# Fitting a small β-sheet to the helices of RecX

The site on regulatory protein RecX poses a problem of charge and grease together. Its helices and loops offer a small hydrophobic patch surrounded by arginines, with acidic groups and a histidine among them. A binder has to cover the patch while accommodating polar groups that are costly to bury unpaired.

Target sequence: MAFESGKATQGGDGDRPSSRDDAIRLLARREYSRHEIESRLSAKGHAHEDVAACLDALAEQGLQSDERFAEHFVRSRIQRGQGPRKVRAELDQRGVARETATQALEDAEVDWYQLAAETLARRFSGPGDAPKGRAKRERFLAGRGFEFDQIKHALAHAWDAPEDD

Starting minibinder, 89 residues: MRRRRDDRLVERVLKVVAEQRELLNRRRLEPGEVVRFDFDVDVDEDGPKPFKVTILIAKGRDGSVLAVVRVYMDDGRDVVREVDDDDRR

Backbone model:
């Protein structure tokens, strides 16, 4: 489905969907950070000035929001058992400002210690008796982006009875 | 073979969304206009949380309409469905 009608008979930009049309098509599918849309529209050959003006307008209308993107992103990643270091790094890669990422992580009100324990218990049936087993579990949680004290907590408590069991 | 629980939940969410379409269809869009709605849908009587849903409706300059429903699943996935641009009424 295309928002462009009346194909131009002249070459150049008249033969392509506008920056706005392409951005709307992206935003219809999911939330995007501003940086992500800029990158995708630039890759399609849209001029930087057109893309910037387009995104300013879409942000004013509330159709694009880095804050909403970050909120959704955090919620999605904590459901996958990812820790705060990884989520923050991925938000940074997508061009979300540090303050926005921090606010989204705080607003999610995540118990990172409990999440680490739950994530660990889902992957491993027990704490492991040998130093190799402990190191494997630590490496797993570190790879998921959990912090050292969260990993320590998870190793101590992941196989305890749940409080609301 | 039974349907997956996720498929049944998505169908119930889409049914609730269809009930909201009548309000959305009352507003005529100008060519080039886009509108976005965000709301919660509760399809389980005792479920833990409602589903978040986004509806985006865009009218192209040629009069074509794109309408998309995005359902945020509780496992972090998004389910996206295009909705018919011409509803039989």

All structures here are computed, and each effect reflects a model's assessment of the interface, not a measurement. Every variant is built on the reference, the best design so far, and compared with it. Changed residues always belong to the binder.

## The sheet over the hydrophobic patch

The first variant combines V34->F, R36->E, S64->H and R70->Y. Binder V34 rests on the target's I24 and L63, and S64 has no steady partner. Both arginines form salt bridges with target E31, and R70 also hydrogen-bonds to the target backbone at L27 and A28. The set is predicted to impair binding severely, leaving no reliable pose. Losing both partners of E31 is a plausible cause.

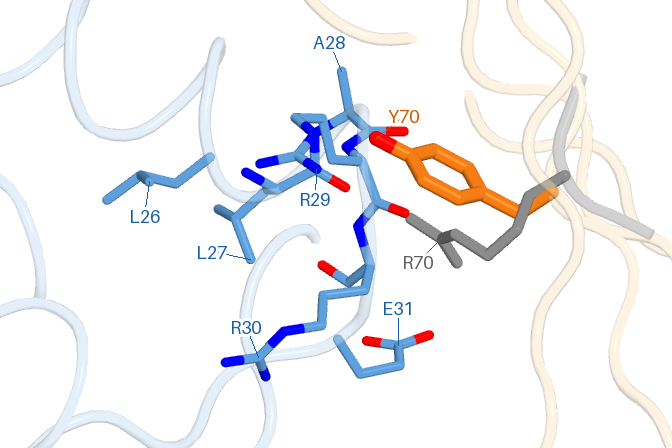
R70->Y overlaid on the earlier pose near target L27, A28, R30 and E31, with the old side chain gray, the new one orange and target residues blue. These views use one predicted model apiece and draw its polar contacts as dashes; the text goes by what most predictions agree on, which may be fewer bonds.

Next come V34->I, on the same patch, A58->R, where alanine touches target F3, and D62->P, at a loop position with no stable contact. This variant ranks far lower, and the model cannot place it with confidence. Arginine may suit an aromatic contact made by a methyl group poorly, though proline could also distort the loop.

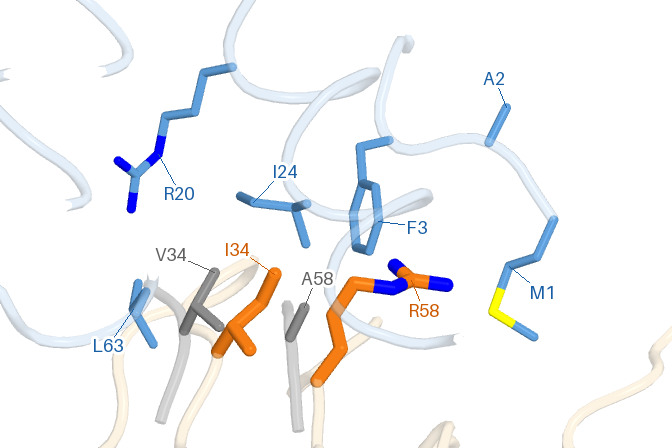
V34->I and A58->R overlaid on the earlier pose, near target F3, I24 and L63.

K52->H, L56->Q, A58->V and V65->I lie on the second and third strands. Binder L56 covers target A28 and A58 meets F3, while V65 grazes target M1 and K52 has no regular partner. The changes are predicted to destabilize the complex greatly. No dependable pose emerges, but a polar amide over the methyl of A28 is one suspect.

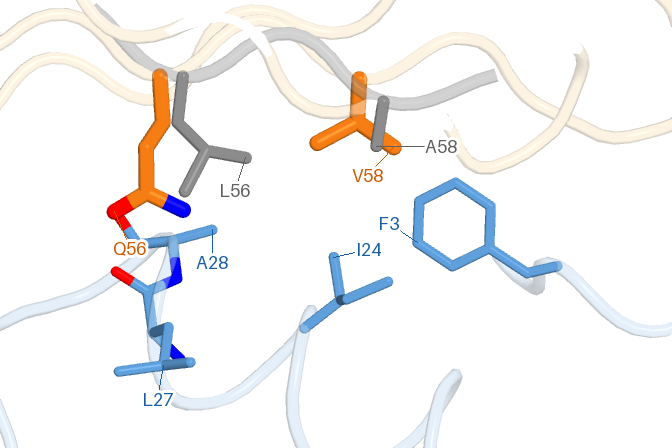
L56->Q and A58->V overlaid on the earlier pose, near target F3, L27 and A28.

The following variant carries V68->L, R70->D, D74->Q and D75->L. Binder V68 lies against target A28, R70 bridges to E31, and the two aspartates brush target Q79. The modelled interaction gets much weaker and its geometry is uncertain. Aspartate at 70 would put a negative charge near E31 and backbone carbonyls, which may repel it.

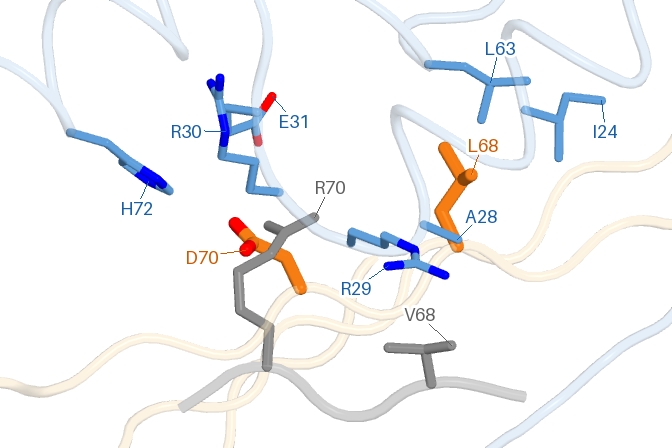
R70->D and V68->L near target A28, R30 and E31.

K59->V, R61->S, V65->D and D74->R alter peripheral residues. Binder K59, V65 and D74 only skim target F3, M1 and Q79, respectively, and R61 has no settled contact. Together they are predicted to be highly damaging, with no trustworthy pose. Such faint contacts do not explain the loss.

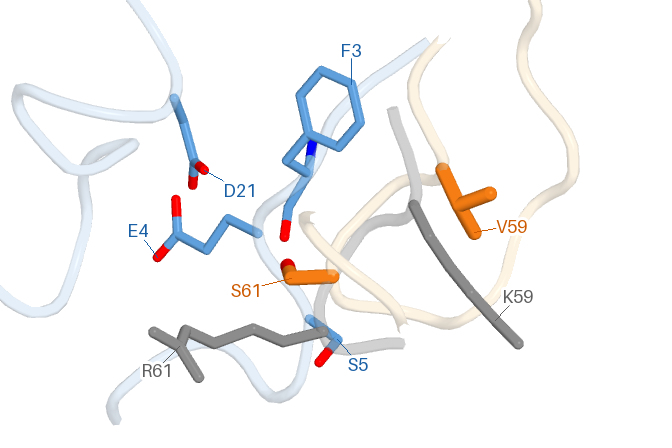
R61->S and K59->V overlaid on the earlier pose, near target F3 and D21.

V34->L, A58->M and D78->E lengthen side chains that meet, in order, the target's I24 and L63, its F3, and its H72, the last through a hydrogen bond. The variant ranks far below the reference and has no clear docking position. Crowding at 34 or 58 is possible, but the changes cannot be separated.

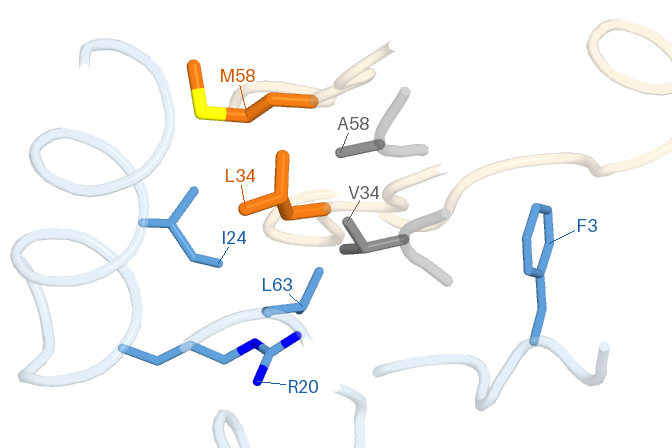
V34->L and A58->M near target F3, I24 and L63.

## The face toward D21 and R25

Now F51->Y, G60->L and Y72->I are made together. Binder F51 has no steady contact, G60 just reaches target F3, and Y72 leans on target H72. The combination is predicted to improve binding greatly and becomes the reference. The pose shifts: L60 lies across target D21, I24 and R25, and binder R61 and D62 gain backbone hydrogen bonds to D21. I72 keeps the histidine contact, and Y51 has no partner. Leucine probably supplies packing surface that glycine lacked, although it is not tested alone.

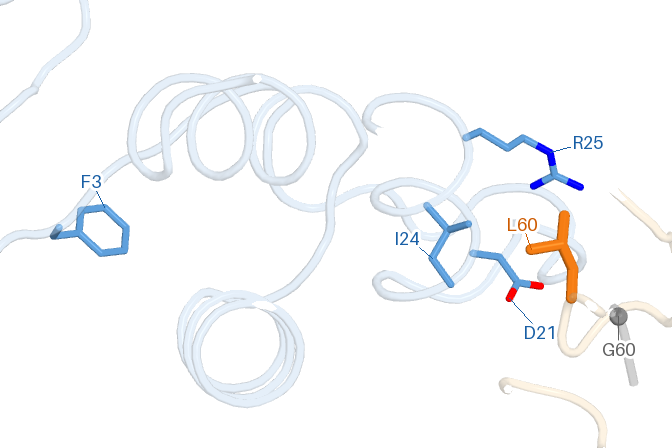
G60->L near target F3, D21, I24 and R25.

R61->E, D62->Y and S64->G rework the adjoining loop. Besides their bonds to target D21, binder R61 sits beside the like-charged target R20, and D62 forms a salt bridge with target R25, which S64 grazes. Predicted binding is essentially unchanged, so the reference stays. E61 hydrogen-bonds to target S18 but lies near the acidic D21, while Y62 touches S18 and gives up the salt bridge. Gains and losses seem to cancel, with the backbone bonds to D21 preserved.

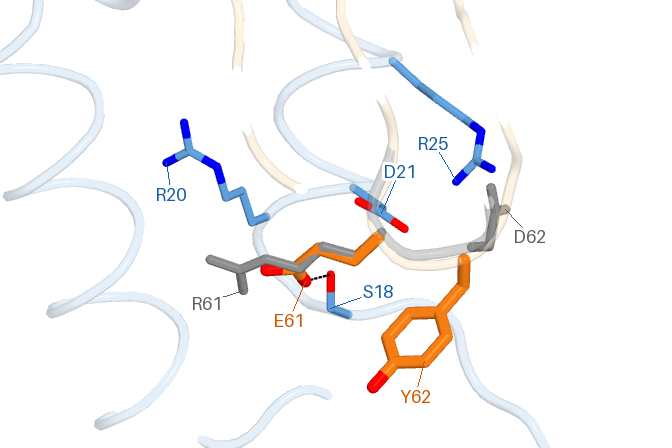
R61->E and D62->Y near target S18, R20, D21 and R25.

Another variant brings R36->I, L66->M, I72->R and G76->A. Binder R36 pairs with target E31 and touches L63 and R68, L66 covers target R25 and A28, I72 meets target H72, and G76 skims target S76 and Q79. The changes are predicted to destabilize the complex severely, and no pose is convincing. Removing a salt bridge while adding positive charge near the target's arginines could account for this.

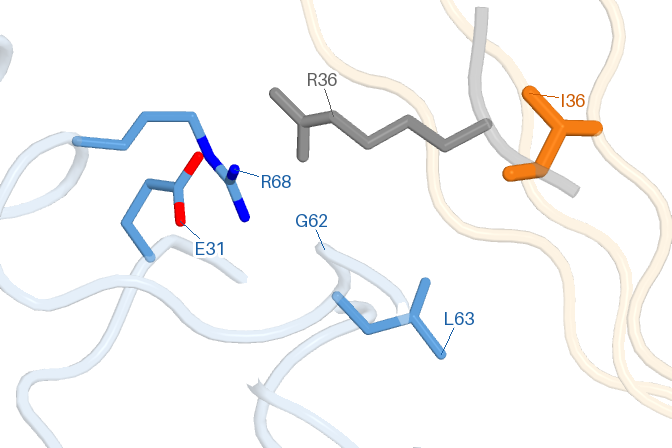
R36->I near target E31, L63 and R68.

L66->F, I72->L, D75->V and V80->A are tried next. The old residues meet the target's R25 and A28, H72, Q79 (faintly) and R29, respectively. The modelled interaction weakens sharply. F66 keeps A28 but loses R25, and A80 no longer reaches R29, although L72 adds target R75 and V75 still brushes Q79. Lost packing against the hydrocarbon stems of R25 and R29 may contribute.

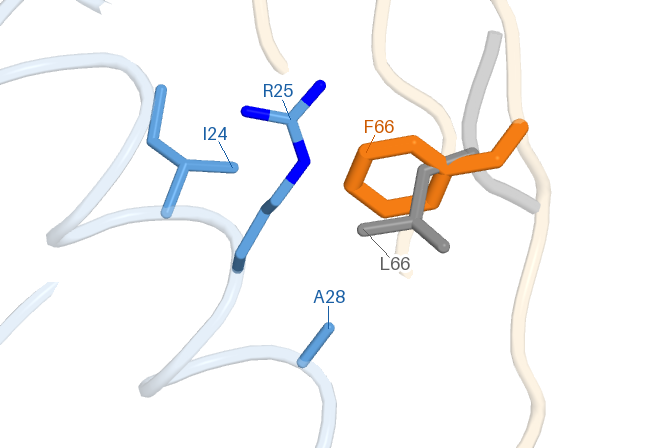
L66->F near target I24, R25 and A28.

## From L63 across to H72

The next set is V34->A, V43->W, G47->R and D78->E. Binder V34 contacts target I24 and L63, D78 hydrogen-bonds to target H72, and the two loop residues have no regular partners. It is predicted to be advantageous, and all four changes carry forward. A34 retains only L63, E78 grazes target R29 and R30, and W43 and R47 make no steady contact. Binder Y51 now reaches target R75, while R70 loses backbone bonds to target L27 and R30. A smaller residue at 34 may let the sheet settle differently, but the contacts give no clear explanation.

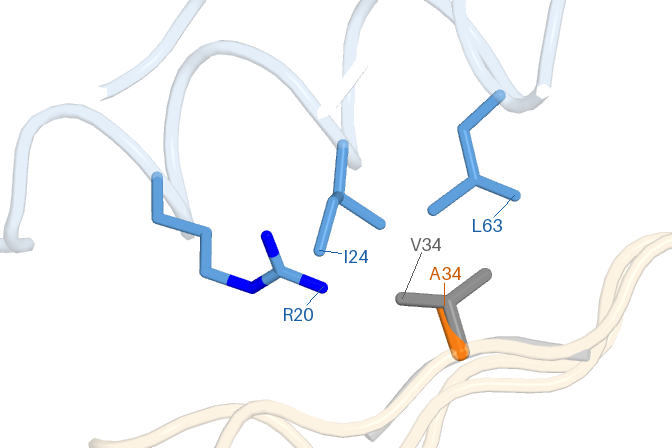
V34->A near target R20, I24 and L63.

V13->A, K52->Q, R61->S and D85->V follow. Binder K52 only brushes target H72, R61 lies against target R20 and bonds to D21, and the others have no lasting contact. This variant ranks higher and takes over as the reference. Q52 and Y51 both hydrogen-bond to H72. S61 adds a hydrogen bond to D21 and removes the like-charge pairing with R20, though binder D62 loses its bond to D21 and L60 its contact with R25. Neutral polar groups appear to suit this pose, a qualification that matters because S61 also appeared in an earlier, much lower-ranked variant.

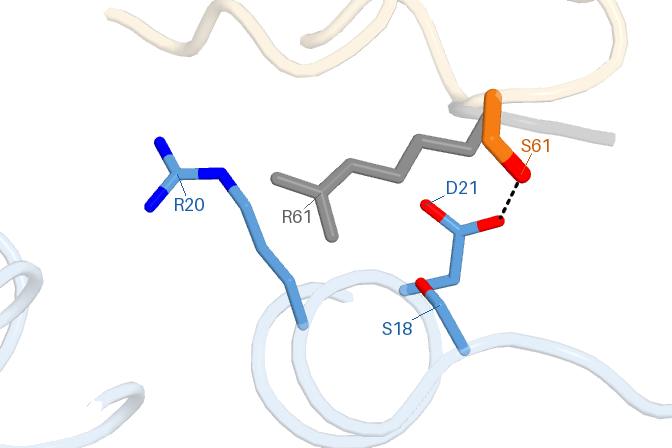
R61->S near target S18, R20 and D21.

With L60->I, D74->V, E78->R and V80->P, the residues replaced are those resting on target D21, lying against Q79, skimming R29 and R30, and covering R29. Binding is predicted to suffer heavily. The pose shifts, and although I60 keeps D21 and V74 makes a backbone bond to target R75, binder Y51 loses H72 and R75. Neither R78 nor P80 finds a partner. Proline may disturb the fourth strand, since it cannot donate a backbone hydrogen bond.

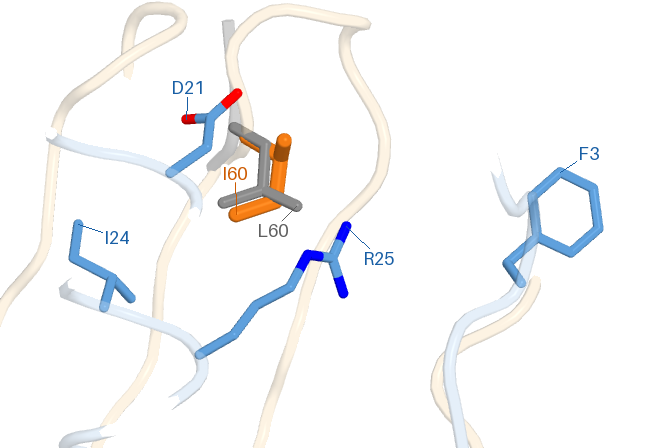
L60->I near target D21, I24 and R25.

## The arginine-rich rim

In the variant with Y51->D, R70->Q and E82->D, the tyrosine starts out against target H72 and R75, the arginine against target R29, R30 and E31, and the glutamate without a partner. The modelled interaction gets weaker. D51 and D82 form salt bridges with target R75 and R29, and Q70 bonds to the backbone of target A28. These apparently fail to repay the lost E31 bridge and the loss of binder Y51 and I72 from H72.

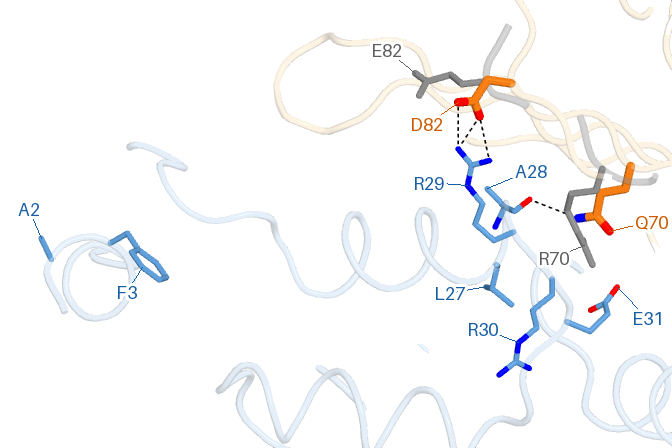
R70->Q and E82->D near target A28, R29, R30 and E31.

R47->E, K49->G, A67->P and D74->E come next. In this reference, binder R47 hydrogen-bonds to target Q79 and D74 lies against it, while K49 and A67 have no steady contacts. The result ranks much lower. None of the new residues holds the target, and binder Y51 again leaves H72 and R75. Releasing Q79 may loosen this end of the interface, and proline may strain the third strand.

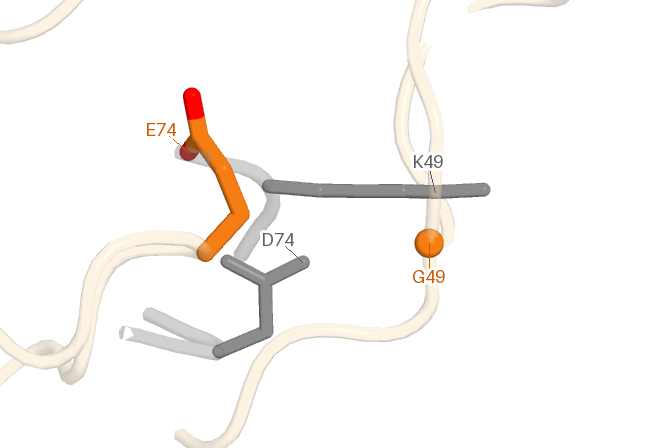
D74->E and K49->G, with the old binder overlaid on the new pose and no target residue near enough to draw.

Y51->F, L60->P, D75->P and E78->R span the interface. Binder Y51 bonds to target H72, L60 rests on D21, D75 has a backbone bond to target R80, and E78 skims R29 and R30. The set is predicted to be very damaging. F51 has no stable contact, binder Q52 moves from H72 to R75, and P60 merely grazes D21 and R25. P75 touches Q79 instead of R80, and R78 approaches the like-charged R30. The missing tyrosine hydroxyl is one likely contributor among several.

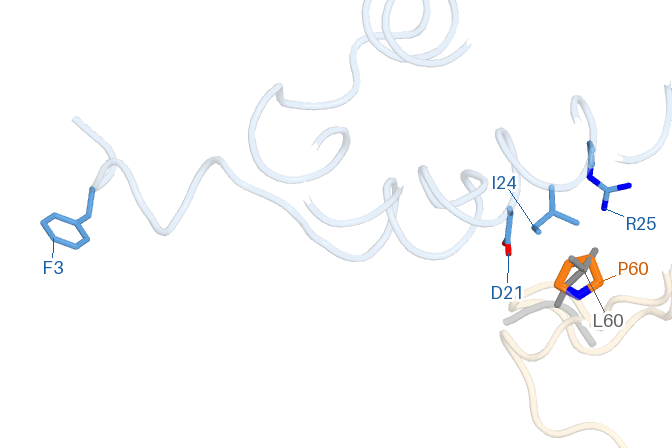
L60->P near target D21, I24 and R25.

## The first strand and L63

A34->V, R36->L and L66->F replace residues that touch, respectively, target L63, target E31 and R68, and target R25. The changes are predicted to impair binding. Packing actually broadens: V34 meets target I24 and L63 and makes a backbone bond to Q61, L36 meets L63, and F66 covers I24, R25 and A28. However, the salt bridge from 36 is gone, binder Y51 trades H72 for a bond to R75, and D74 leaves Q79. The added hydrophobic contact seems not to offset those losses.

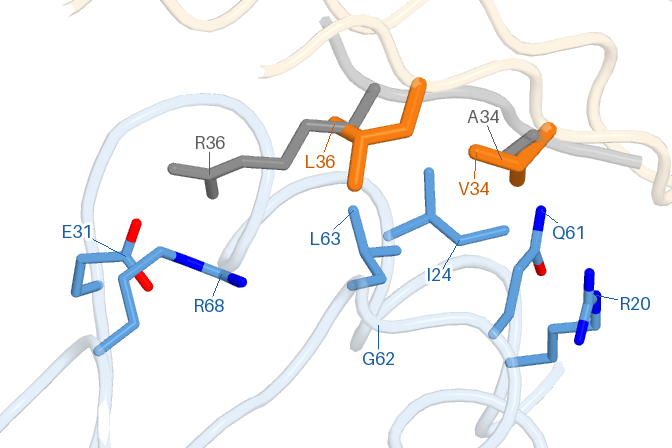
A34->V and R36->L near target I24, E31, L63 and R68.

A34->Y, D38->E, L60->R and D75->E alter residues that rest on target L63, graze R68, lie against D21 and bond to R80, in that order. The complex is predicted to be far less stable, and no reliable pose is found. Tyrosine may be too bulky at 34, and arginine at 60 would approach target R25 as well as D21.

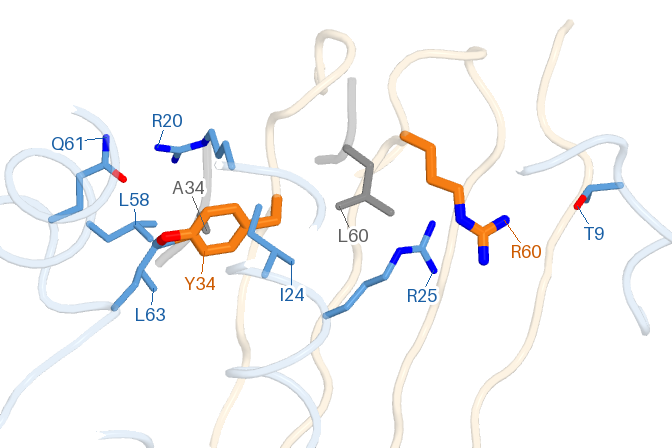
A34->Y and L60->R near target I24, R25 and L63.

## What RecX asks of a binder

The best design overall is the reference established by V13->A, K52->Q, R61->S and D85->V. It also carries F51->Y, G60->L, Y72->I, V34->A, V43->W, G47->R and D78->E. It ranks far above the start, with a confidently predicted interface.

Its sequence: MRRRRDDRLVERALKVVAEQRELLNRRRLEPGEAVRFDFDVDWDEDRPKPYQVTILIAKLSDGSVLAVVRVIMDDGREVVREVDVDDRR

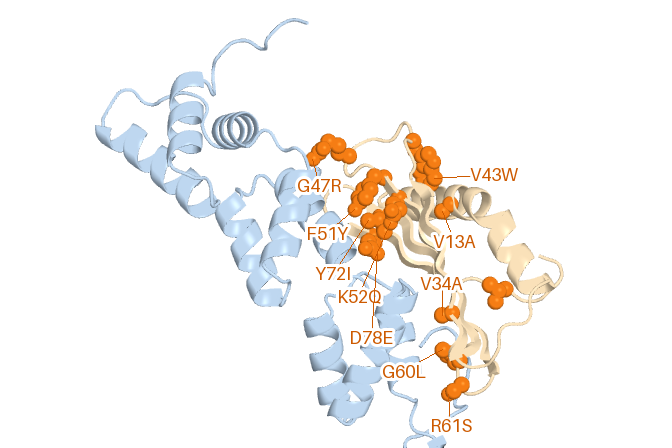
The final complex, with the target pale blue, the binder pale orange and side chains that differ from the start as orange spheres.

Because changes always came in groups, preferences at single positions are inferences. The predictions favor an aliphatic center: binder L56 and V68 over target A28, L60 against D21, L66 and V80 along the target's R25 and R29, and a small A34 beside L63.

Around it they favor specific polar partners. Binder R36 and R70 pair with target E31, and a neutral S61 bonds to D21. Target H72 takes hydrogen bonds from binder Y51 and Q52, with I72 alongside, and every variant that lost the tyrosine's bond ranked lower. Binder R47, D74 and D75 hold the target's Q79 and R80.

The predictions disfavor bulky residues at 34, prolines in the strands, arginine at 78 and replacement of either arginine facing E31. New salt bridges or broader packing did not make up for giving away the contacts with E31 and H72.